Designing an antibody against a Halogranum DUF7344 protein

The target is a DUF7344 domain-containing protein from Halogranum, and the sequence used may be just one domain of it.

Target sequence: MSVEDRGSTFTIATTDDDLDADIPAETASDVFANARRRAVLTCLRDRDSTMEIDELAEAVAAEEFGTSREEVPEDRFERVLVSLHHTHLPKLADASIVSITQTNGVHVTGNAAAFEVLA

The binder is an antibody Fv, with a heavy chain (HC) and a light chain (LC).

Starting design: VH: QVQLQESGPGLVKPSETLSVTCTVSGGSVEEELVKWGWIRQPPGKGLEWIGSILGSVHTYYNPSLKSRVTISVDTSKNQFSLKLSSVTAADTAVYYCARILLDDEPSDEGRFSRYIDHWGQGTLVTVSS VL: DIQMTQSPSTLSASVGDSVTITCRASQSISYKLAWYQQKPGKAPKLLIYKASTLQSGVPSRFSGSGSGTEFTLTISSLQPDDFATYYCQQSSQRRLTFGQGTKLEIK

This is the structural model for those sequences.
Amino acid sequence: MSVEDRGSTFTIATTDDDLDADIPAETASDVFANARRRAVLTCLRDRDSTMEIDELAEAVAAEEFGTSREEVPEDRFERVLVSLHHTHLPKLADASIVSITQTNGVHVTGNAAAFEVLA
Amino acid sequence: QVQLQESGPGLVKPSETLSVTCTVSGGSVEEELVKWGWIRQPPGKGLEWIGSILGSVHTYYNPSLKSRVTISVDTSKNQFSLKLSSVTAADTAVYYCARILLDDEPSDEGRFSRYIDHWGQGTLVTVSS
Amino acid sequence: DIQMTQSPSTLSASVGDSVTITCRASQSISYKLAWYQQKPGKAPKLLIYKASTLQSGVPSRFSGSGSGTEFTLTISSLQPDDFATYYCQQSSQRRLTFGQGTKLEIK
Repeated sequence: MSVEDRGSTFTIATTDDDLDADIPAETASDVFANARRRAVLTCLRDRDSTMEIDELAEAVAAEEFGTSREEVPEDRFERVLVSLHHTHLPKLADASIVSITQTNGVHVTGNAAAFEVLA
Repeated sequence: QVQLQESGPGLVKPSETLSVTCTVSGGSVEEELVKWGWIRQPPGKGLEWIGSILGSVHTYYNPSLKSRVTISVDTSKNQFSLKLSSVTAADTAVYYCARILLDDEPSDEGRFSRYIDHWGQGTLVTVSS
Repeated sequence: DIQMTQSPSTLSASVGDSVTITCRASQSISYKLAWYQQKPGKAPKLLIYKASTLQSGVPSRFSGSGSGTEFTLTISSLQPDDFATYYCQQSSQRRLTFGQGTKLEIK
């Protein structure tokens, strides 16, 4: 138990040998303190774990506003998009909870280990 | 003070791609609650919005131009760019870059007022053989 | 899409006059309207936003009013520097839509 060297890591299990999650517990606690960051992971888990940033922002806005995606006001979508791009996705990516690729648009992919945290 | 400066070739042949770049100084192209936009004005005519980009990732295009327009951001150079493909003489215009504020109105439940507080100086692009 | 219609298209006036330019929206835009001034060979310049708020540095002889679908720009005591083209722009939607412009000419 080399706690200082690993830091406080977050163990995420999908099978009996999945003890190697590389998400430190301190980082996971900080990241998941924000409801919008939790909503990102919920939306990614529900949609095959990869989404374009536009789709992700729309889905998060719909969840927060309590409506269908078609009923999300444009201004709510724009606020969510801006905060995802400038704050939340960078923080999730720095923690290795998501990855961001920019081939044919901006795509966000959730780390499978991160989805177990929500469970 | 935010300042915007257009650059690019002033002459483009028909059927080719028009390209203009806007350099932002005194501010960041990644500024929140701002769109970076392109407006054009044919000689002696009015103003036409071409498109905008929000958050360096989300684009809005004039439907009449949508199939021909690409707007992109280069954050490392603090620039954003317009490409307009398959140009004709009708695309001859002064091209302006613009900083579009998403001005929050608290009493209006977060509904934005969208207006331009800074314009570039404009660059004439002529489409001619 | 919201259509913006300006009137008149051209307005002749003398220094010292007061003039009014009208902008009509095809549907309500609340107070979300901007006015721009453009002098020949220059970029447009923001005069007024949110229907009636003057941009910093704009002389107080410029004023805006209106809400819903009908808006006015008033210029009192015209100066030589005010002879220009004026554009309204609806600010309520993601697309920017301009009026066709009003050219203010010296009489």

The site is mostly helical. It includes acidic Asp54, Glu74, Asp75 and Glu78, basic Arg79, nonpolar Ile53, Phe77, Leu81 and Val82, and His85 and His86, with Val106 on a loop. Binder residues and swaps always carry HC or LC, and unmarked residues are the target's. Numbering runs sequentially along each chain, without an antibody scheme. All structures and binding outcomes here are computed, not measured. Each variant is made from the best design so far and compared with it.

Problem: HC Leu33 grazes Val82, and HC Val57 rests against Ile53 and Val106. Is any binding penalty predicted from HC L33I/V57M?

Solution: Yes, a large one. The variant cannot be placed reliably on the target. Isoleucine's branch near the backbone or methionine's extra length may fit poorly, but their effects cannot be separated.

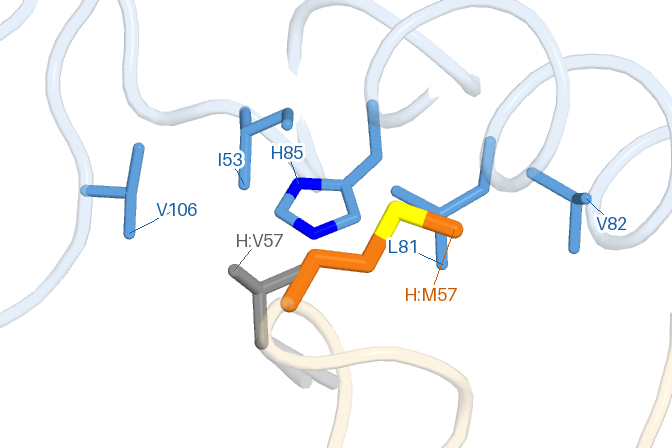
HC V57M is laid onto the earlier pose near Ile53 and Val106, with the old side chain gray, the new one orange and target residues blue. In every panel, a dashed line is a polar contact in that particular model; a bond that most other predictions lack is treated as absent in the text.

Problem: HC Glu32 lies against Val82 and His86, while HC Arg114 forms salt bridges with Asp75 and Glu78. Would HC E32L/R114H be expected to bind better or worse?

Solution: Far worse, by prediction. HC Leu32 keeps the same neighbours, but HC His114 only brushes Glu78. Histidine is shorter than arginine and mostly uncharged, so the lost charge pairing is the likelier cause.

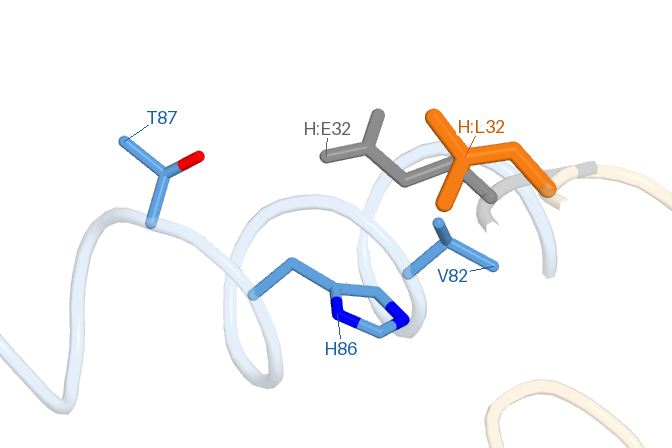
HC E32L is shown with Val82, His86 and Thr87.

Problem: HC Leu54 nestles against Glu78, Leu81 and Val82, and HC Ser56 skims His85. Can you tell whether HC L54F/S56D improves or worsens predicted binding?

Solution: It worsens it greatly, and no dependable complex emerges. A rigid ring might crowd the helix, or an added negative charge might suit this acidic site poorly.

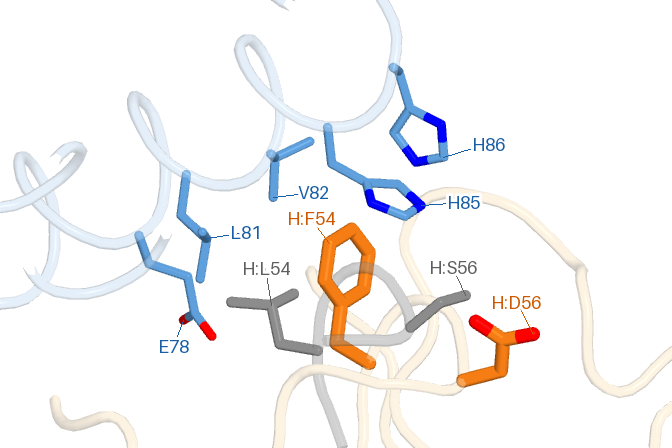
HC L54F/S56D is shown with Glu78, Leu81, Val82 and His85.

Problem: HC Lys35 makes a salt bridge with Glu78, and HC Gly110 lightly touches Asp75 and Arg79. Does HC K35V/G110R carry a predicted penalty?

Solution: Yes, a heavy one, with the binding position left uncertain. Valine cannot pair with the charge of Glu78, and arginine brings bulk and like charge near Arg79. Either could be responsible.

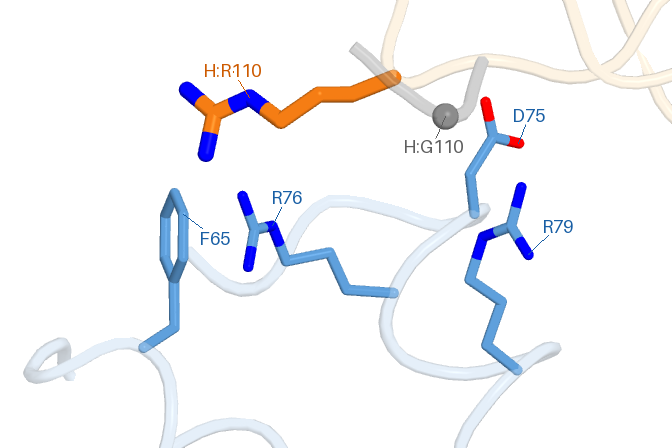
HC G110R is laid onto the earlier pose near Asp75, Arg76 and Arg79.

Problem: HC Phe112 covers Asp75 and Arg79, and its backbone hydrogen-bonds to Asp75. Would HC F112H bind better or worse in the model?

Solution: Worse. HC His112 still touches Asp75 but loses Arg79 and the hydrogen bond. Elsewhere, HC Leu33 gains Arg79, HC Val57 trades Val106 for His85, and HC Leu54 leaves Leu81. This lone swap suggests that the larger, nonpolar ring sits better here, since even charged side chains have carbon stems to lean on.

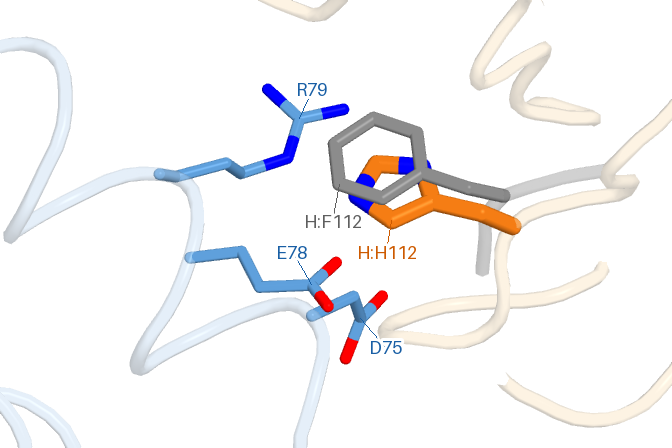
HC F112H is shown with Asp75, Glu78 and Arg79.

Problem: HC Leu33 has only a glancing contact with Val82, and the backbone of HC Gly55 hydrogen-bonds to His85. Does HC L33I/G55R improve or worsen predicted binding?

Solution: It worsens it sharply, leaving no trustworthy pose. HC L33I has now appeared in two such variants, which makes it suspect, though a charged arginine near nonpolar Val82 could also be costly.

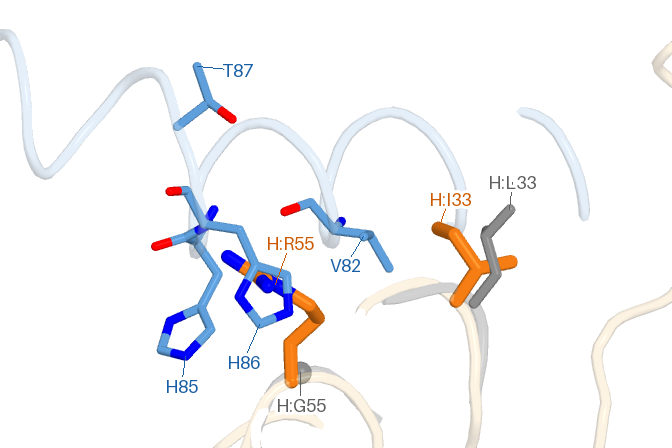
HC G55R/L33I is laid onto the earlier pose near Val82, His85 and His86.

Problem: HC Glu32 leans on Val82 and His86, and HC Arg111 just reaches Asp75. Is a penalty expected from HC E32A/R111K?

Solution: None; the prediction is a bonus, and both swaps are carried forward. HC Ala32 touches its neighbours more lightly, while HC Lys111 settles against Asp75. HC Glu30 gains a hydrogen bond to His85 and LC Arg94 lies closer against Glu74, although HC Val57 loses Val106. Shedding a negative charge may help, as may the lysine's fit, but neither is tested alone.

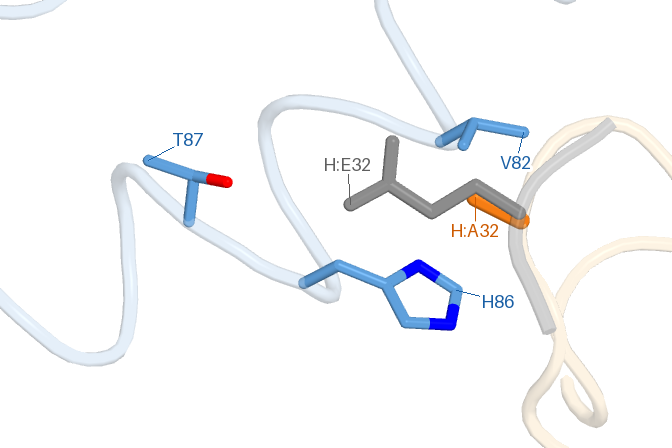
HC E32A is shown with Val82, His86 and Thr87.

Problem: HC Glu30 hydrogen-bonds to His85 and, through its backbone, to His86. HC Leu102 rests on Glu78. Would HC E30I/L102M be predicted to bind better or worse?

Solution: Neither; about the same, so it is not kept. HC Ile30 loses the bond to His85 but retains the backbone bond, and HC Met102 still meets Glu78. HC Val57 trades Leu81 for Val106, and HC His58 sits less closely against Asp54. The bond to His85 seems dispensable, unless other changes offset its loss.

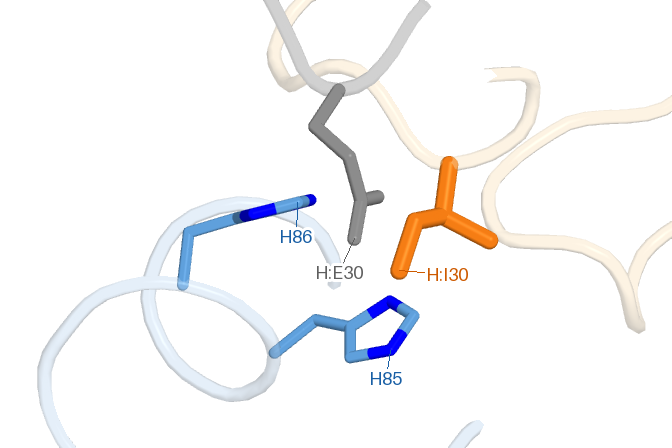
HC E30I is shown with His85 and His86.

Problem: HC Leu54 contacts Glu78, Leu81 and Val82, while HC Gly110 skims Asp75 and Arg79. Can you say whether HC L54I/G110M improves or worsens modelled binding?

Solution: It worsens it severely, and the antibody finds no reliable placement. Leucine's exact shape may matter, or glycine's smallness and flexibility. Each position has now been changed in two much poorer variants, always alongside another swap.

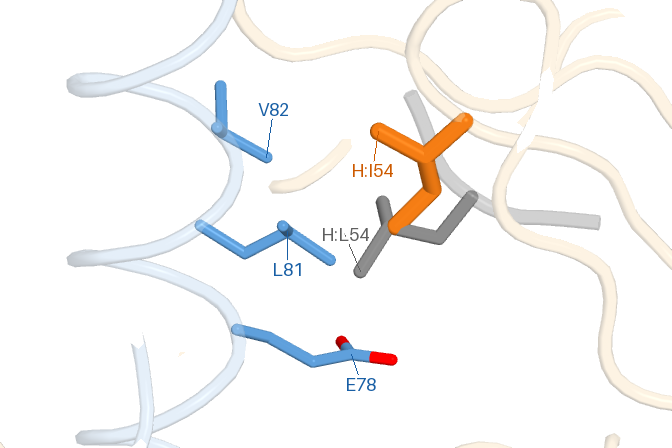
HC L54I is shown with Glu78, Leu81 and Val82.

Problem: HC Leu102 sits against Glu78, and HC Phe112 against Asp75 and Arg79. Any predicted penalty from HC L102K/F112K?

Solution: Yes, a large one. HC Lys102 forms salt bridges with Asp75 and Glu78, but HC Lys112 hardly reaches Asp75 and the antibody shifts. HC Lys35 gains a salt bridge with Glu74, while HC Glu30 loses its bonds to His85 and His86, and HC Leu54 leaves Leu81. As with HC F112H, losing the phenyl ring is a plausible cause, and new charge pairs do not make up the deficit.

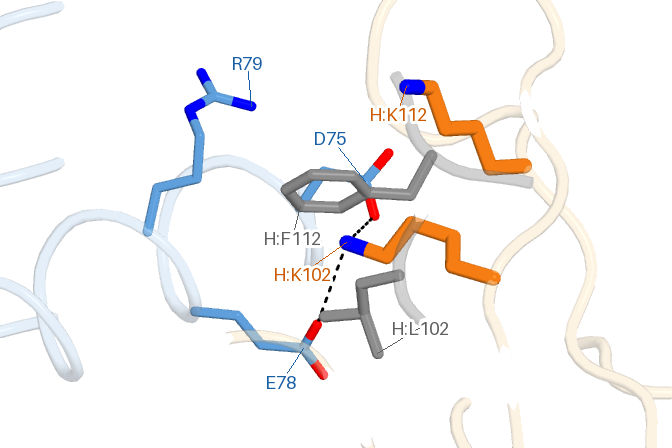
HC F112K/L102K is shown with Asp75, Glu78 and Arg79.

Problem: HC Glu30 hydrogen-bonds to His85 and His86, and the backbone of HC Gly55 bonds to His85. Would HC E30I/G55L be expected to bind better or worse?

Solution: Better, by prediction, and both swaps stay. HC Ile30 lies against His85 and keeps the backbone bond to His86. HC Leu55 gives up its hydrogen bond but covers Leu81, Val82 and His85. HC Val57 regains Val106, while HC Leu54 loses Val82 and HC His58 loses Leu81. Burying nonpolar surface probably helps, and the position evidently has room for a side chain. The earlier neutral variant containing HC E30I points toward the leucine without isolating it.

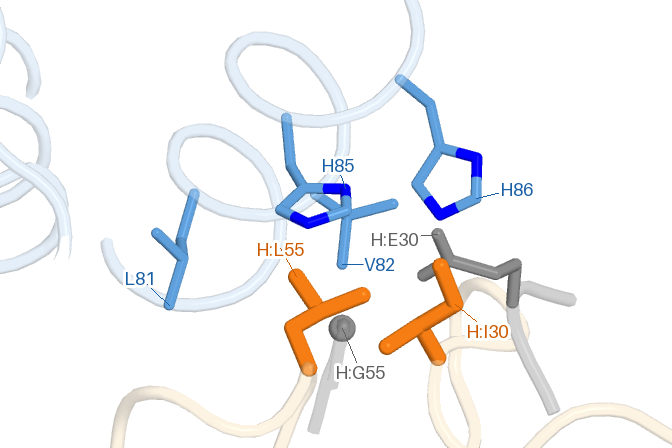
HC G55L/E30I is shown with Leu81, Val82, His85 and His86.

Problem: HC Leu33 grazes Val82. HC His58 hydrogen-bonds to Asp54 and lies against it and Phe77. Does HC L33K/H58L improve or worsen predicted binding?

Solution: It worsens it greatly, with no credible complex to inspect. Leucine cannot supply the side-chain hydrogen bond to Asp54, and lysine puts a charge near Val82 and Arg79. Both are possible reasons.

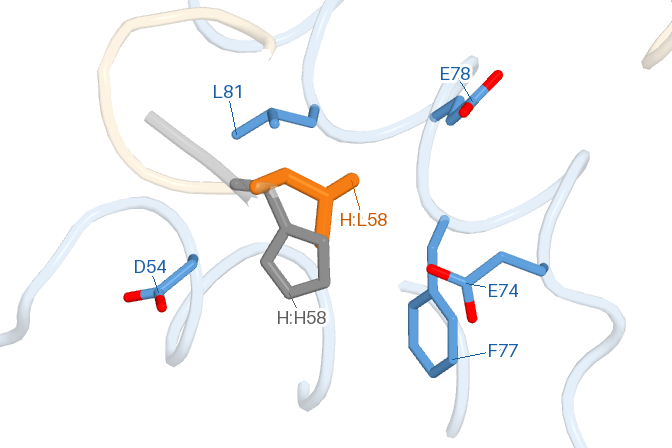
HC H58L is shown with Asp54, Phe77 and Leu81.

Problem: HC Leu33 still makes only faint contact with Val82. Is any penalty predicted from HC L33Y?

Solution: None; it is a computed bonus, and the swap is kept. HC Tyr33 rests against both Arg79 and Val82. With nothing else swapped, the credit is its own. The broad ring likely fills space that leucine leaves open, offering a flat face to arginine and a nonpolar surface to valine.

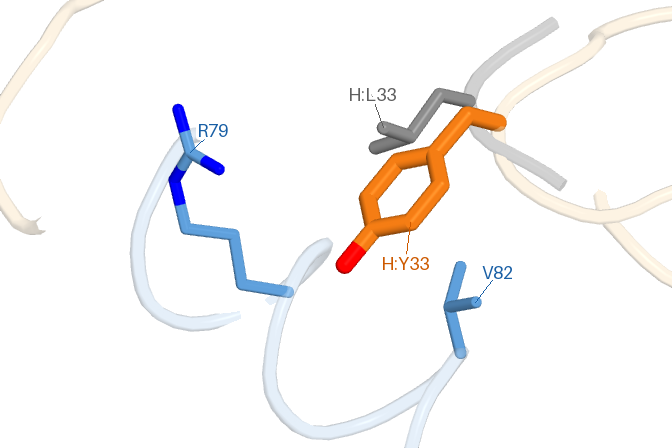
HC L33Y is shown with Arg79 and Val82.

Problem: HC Tyr33 spans Arg79 and Val82, and HC Tyr60 hydrogen-bonds to Glu78. Would HC Y33H/Y60I bind better or worse in the model?

Solution: Far worse. HC His33 reaches only Val82, and HC Ile60 merely brushes Glu74. Hydrogen bonds from HC Ile30 to His86 and HC His58 to Asp54 also disappear, despite some new packing elsewhere. The smaller ring and the missing hydroxyl may both contribute.

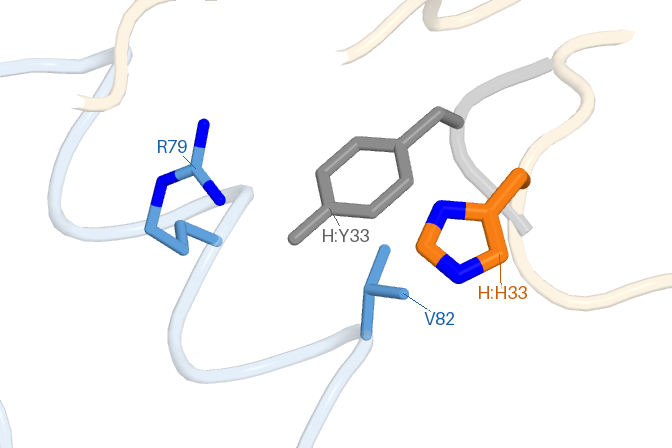
HC Y33H is shown with Arg79 and Val82.

Problem: Neither HC Glu109 nor LC Arg95 touches the target consistently. Can you tell whether HC E109R/LC R95S improves or worsens predicted binding?

Solution: Neither; it looks neutral and is not kept. The new residues also lack lasting contacts, which probably explains why changing their charges matters so little.

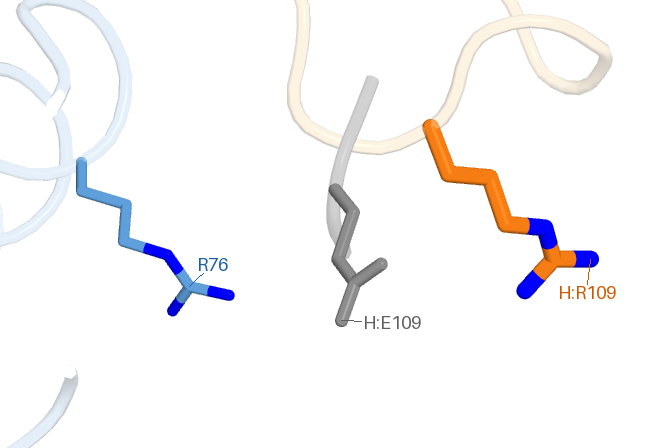
HC E109R is shown with Arg76.

Problem: HC Ser28 has no regular target contact, and HC Asp104 forms a salt bridge with Arg79. Any predicted penalty from HC S28F/D104K?

Solution: None, and no bonus either, so the best design so far stands. HC Lys104 puts a like charge near Arg79, while HC Phe28 meets Thr9. The antibody shifts, HC Tyr60 gains contact with Glu74, and HC Ile30 loses its bond to His86. Gains may offset losses, or the salt bridge may contribute little; the contacts do not settle it.

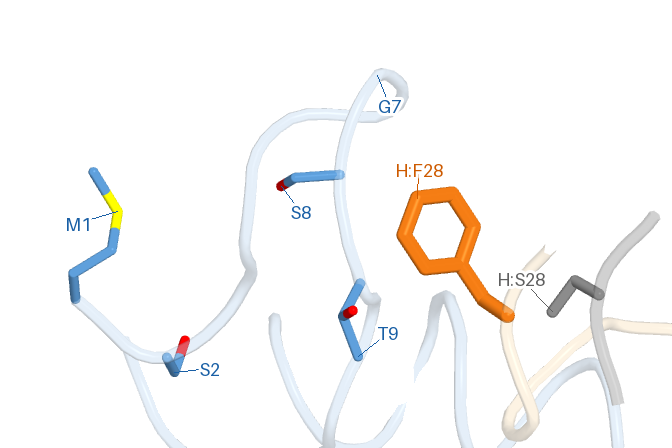
HC S28F is shown with Gly7, Ser8 and Thr9.

The best design overall carries HC E30I/E32A/L33Y/G55L/R111K. It is predicted to bind far better than the start, with a confidently modelled interface.

Final design: VH: QVQLQESGPGLVKPSETLSVTCTVSGGSVIEAYVKWGWIRQPPGKGLEWIGSILLSVHTYYNPSLKSRVTISVDTSKNQFSLKLSSVTAADTAVYYCARILLDDEPSDEGKFSRYIDHWGQGTLVTVSS VL: DIQMTQSPSTLSASVGDSVTITCRASQSISYKLAWYQQKPGKAPKLLIYKASTLQSGVPSRFSGSGSGTEFTLTISSLQPDDFATYYCQQSSQRRLTFGQGTKLEIK

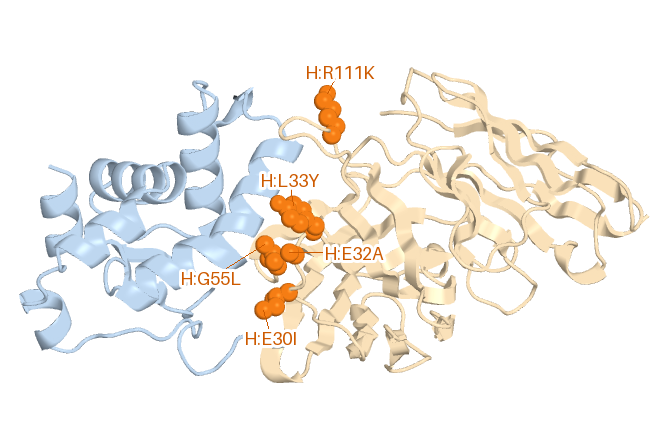
The final complex shows the target in pale blue, the binder in pale orange and side chains that differ from the start as orange spheres.

The predictions favor a binder that covers the helix with nonpolar side chains and meets its acids with well-placed partners. The clearest evidence supports large aromatic rings, with HC Tyr33 against Arg79 and Val82, and HC Phe112 against Asp75 and Arg79. Aliphatic HC Ile30, Leu54, Leu55 and Val57 together cover Leu81, Val82, His85, Ile53 and Val106, with small HC Ala32 beside His86.

On the acidic side, the favored design keeps positive HC Lys35 and HC Arg114 at Glu78, HC Arg114 and HC Lys111 at Asp75, and LC Arg94 at Glu74. HC His58 and HC Tyr60 hydrogen-bond to Asp54 and Glu78. These roles are less certain, because they rest on paired swaps or on contacts alone.

The predictions discourage shrinking the aromatic rings, removing the partners of Glu78 or Asp54, and adding salt bridges at the expense of packing. More tentatively, they favor leaving HC Leu54 and HC Gly110 unchanged and avoiding isoleucine or lysine at HC position 33.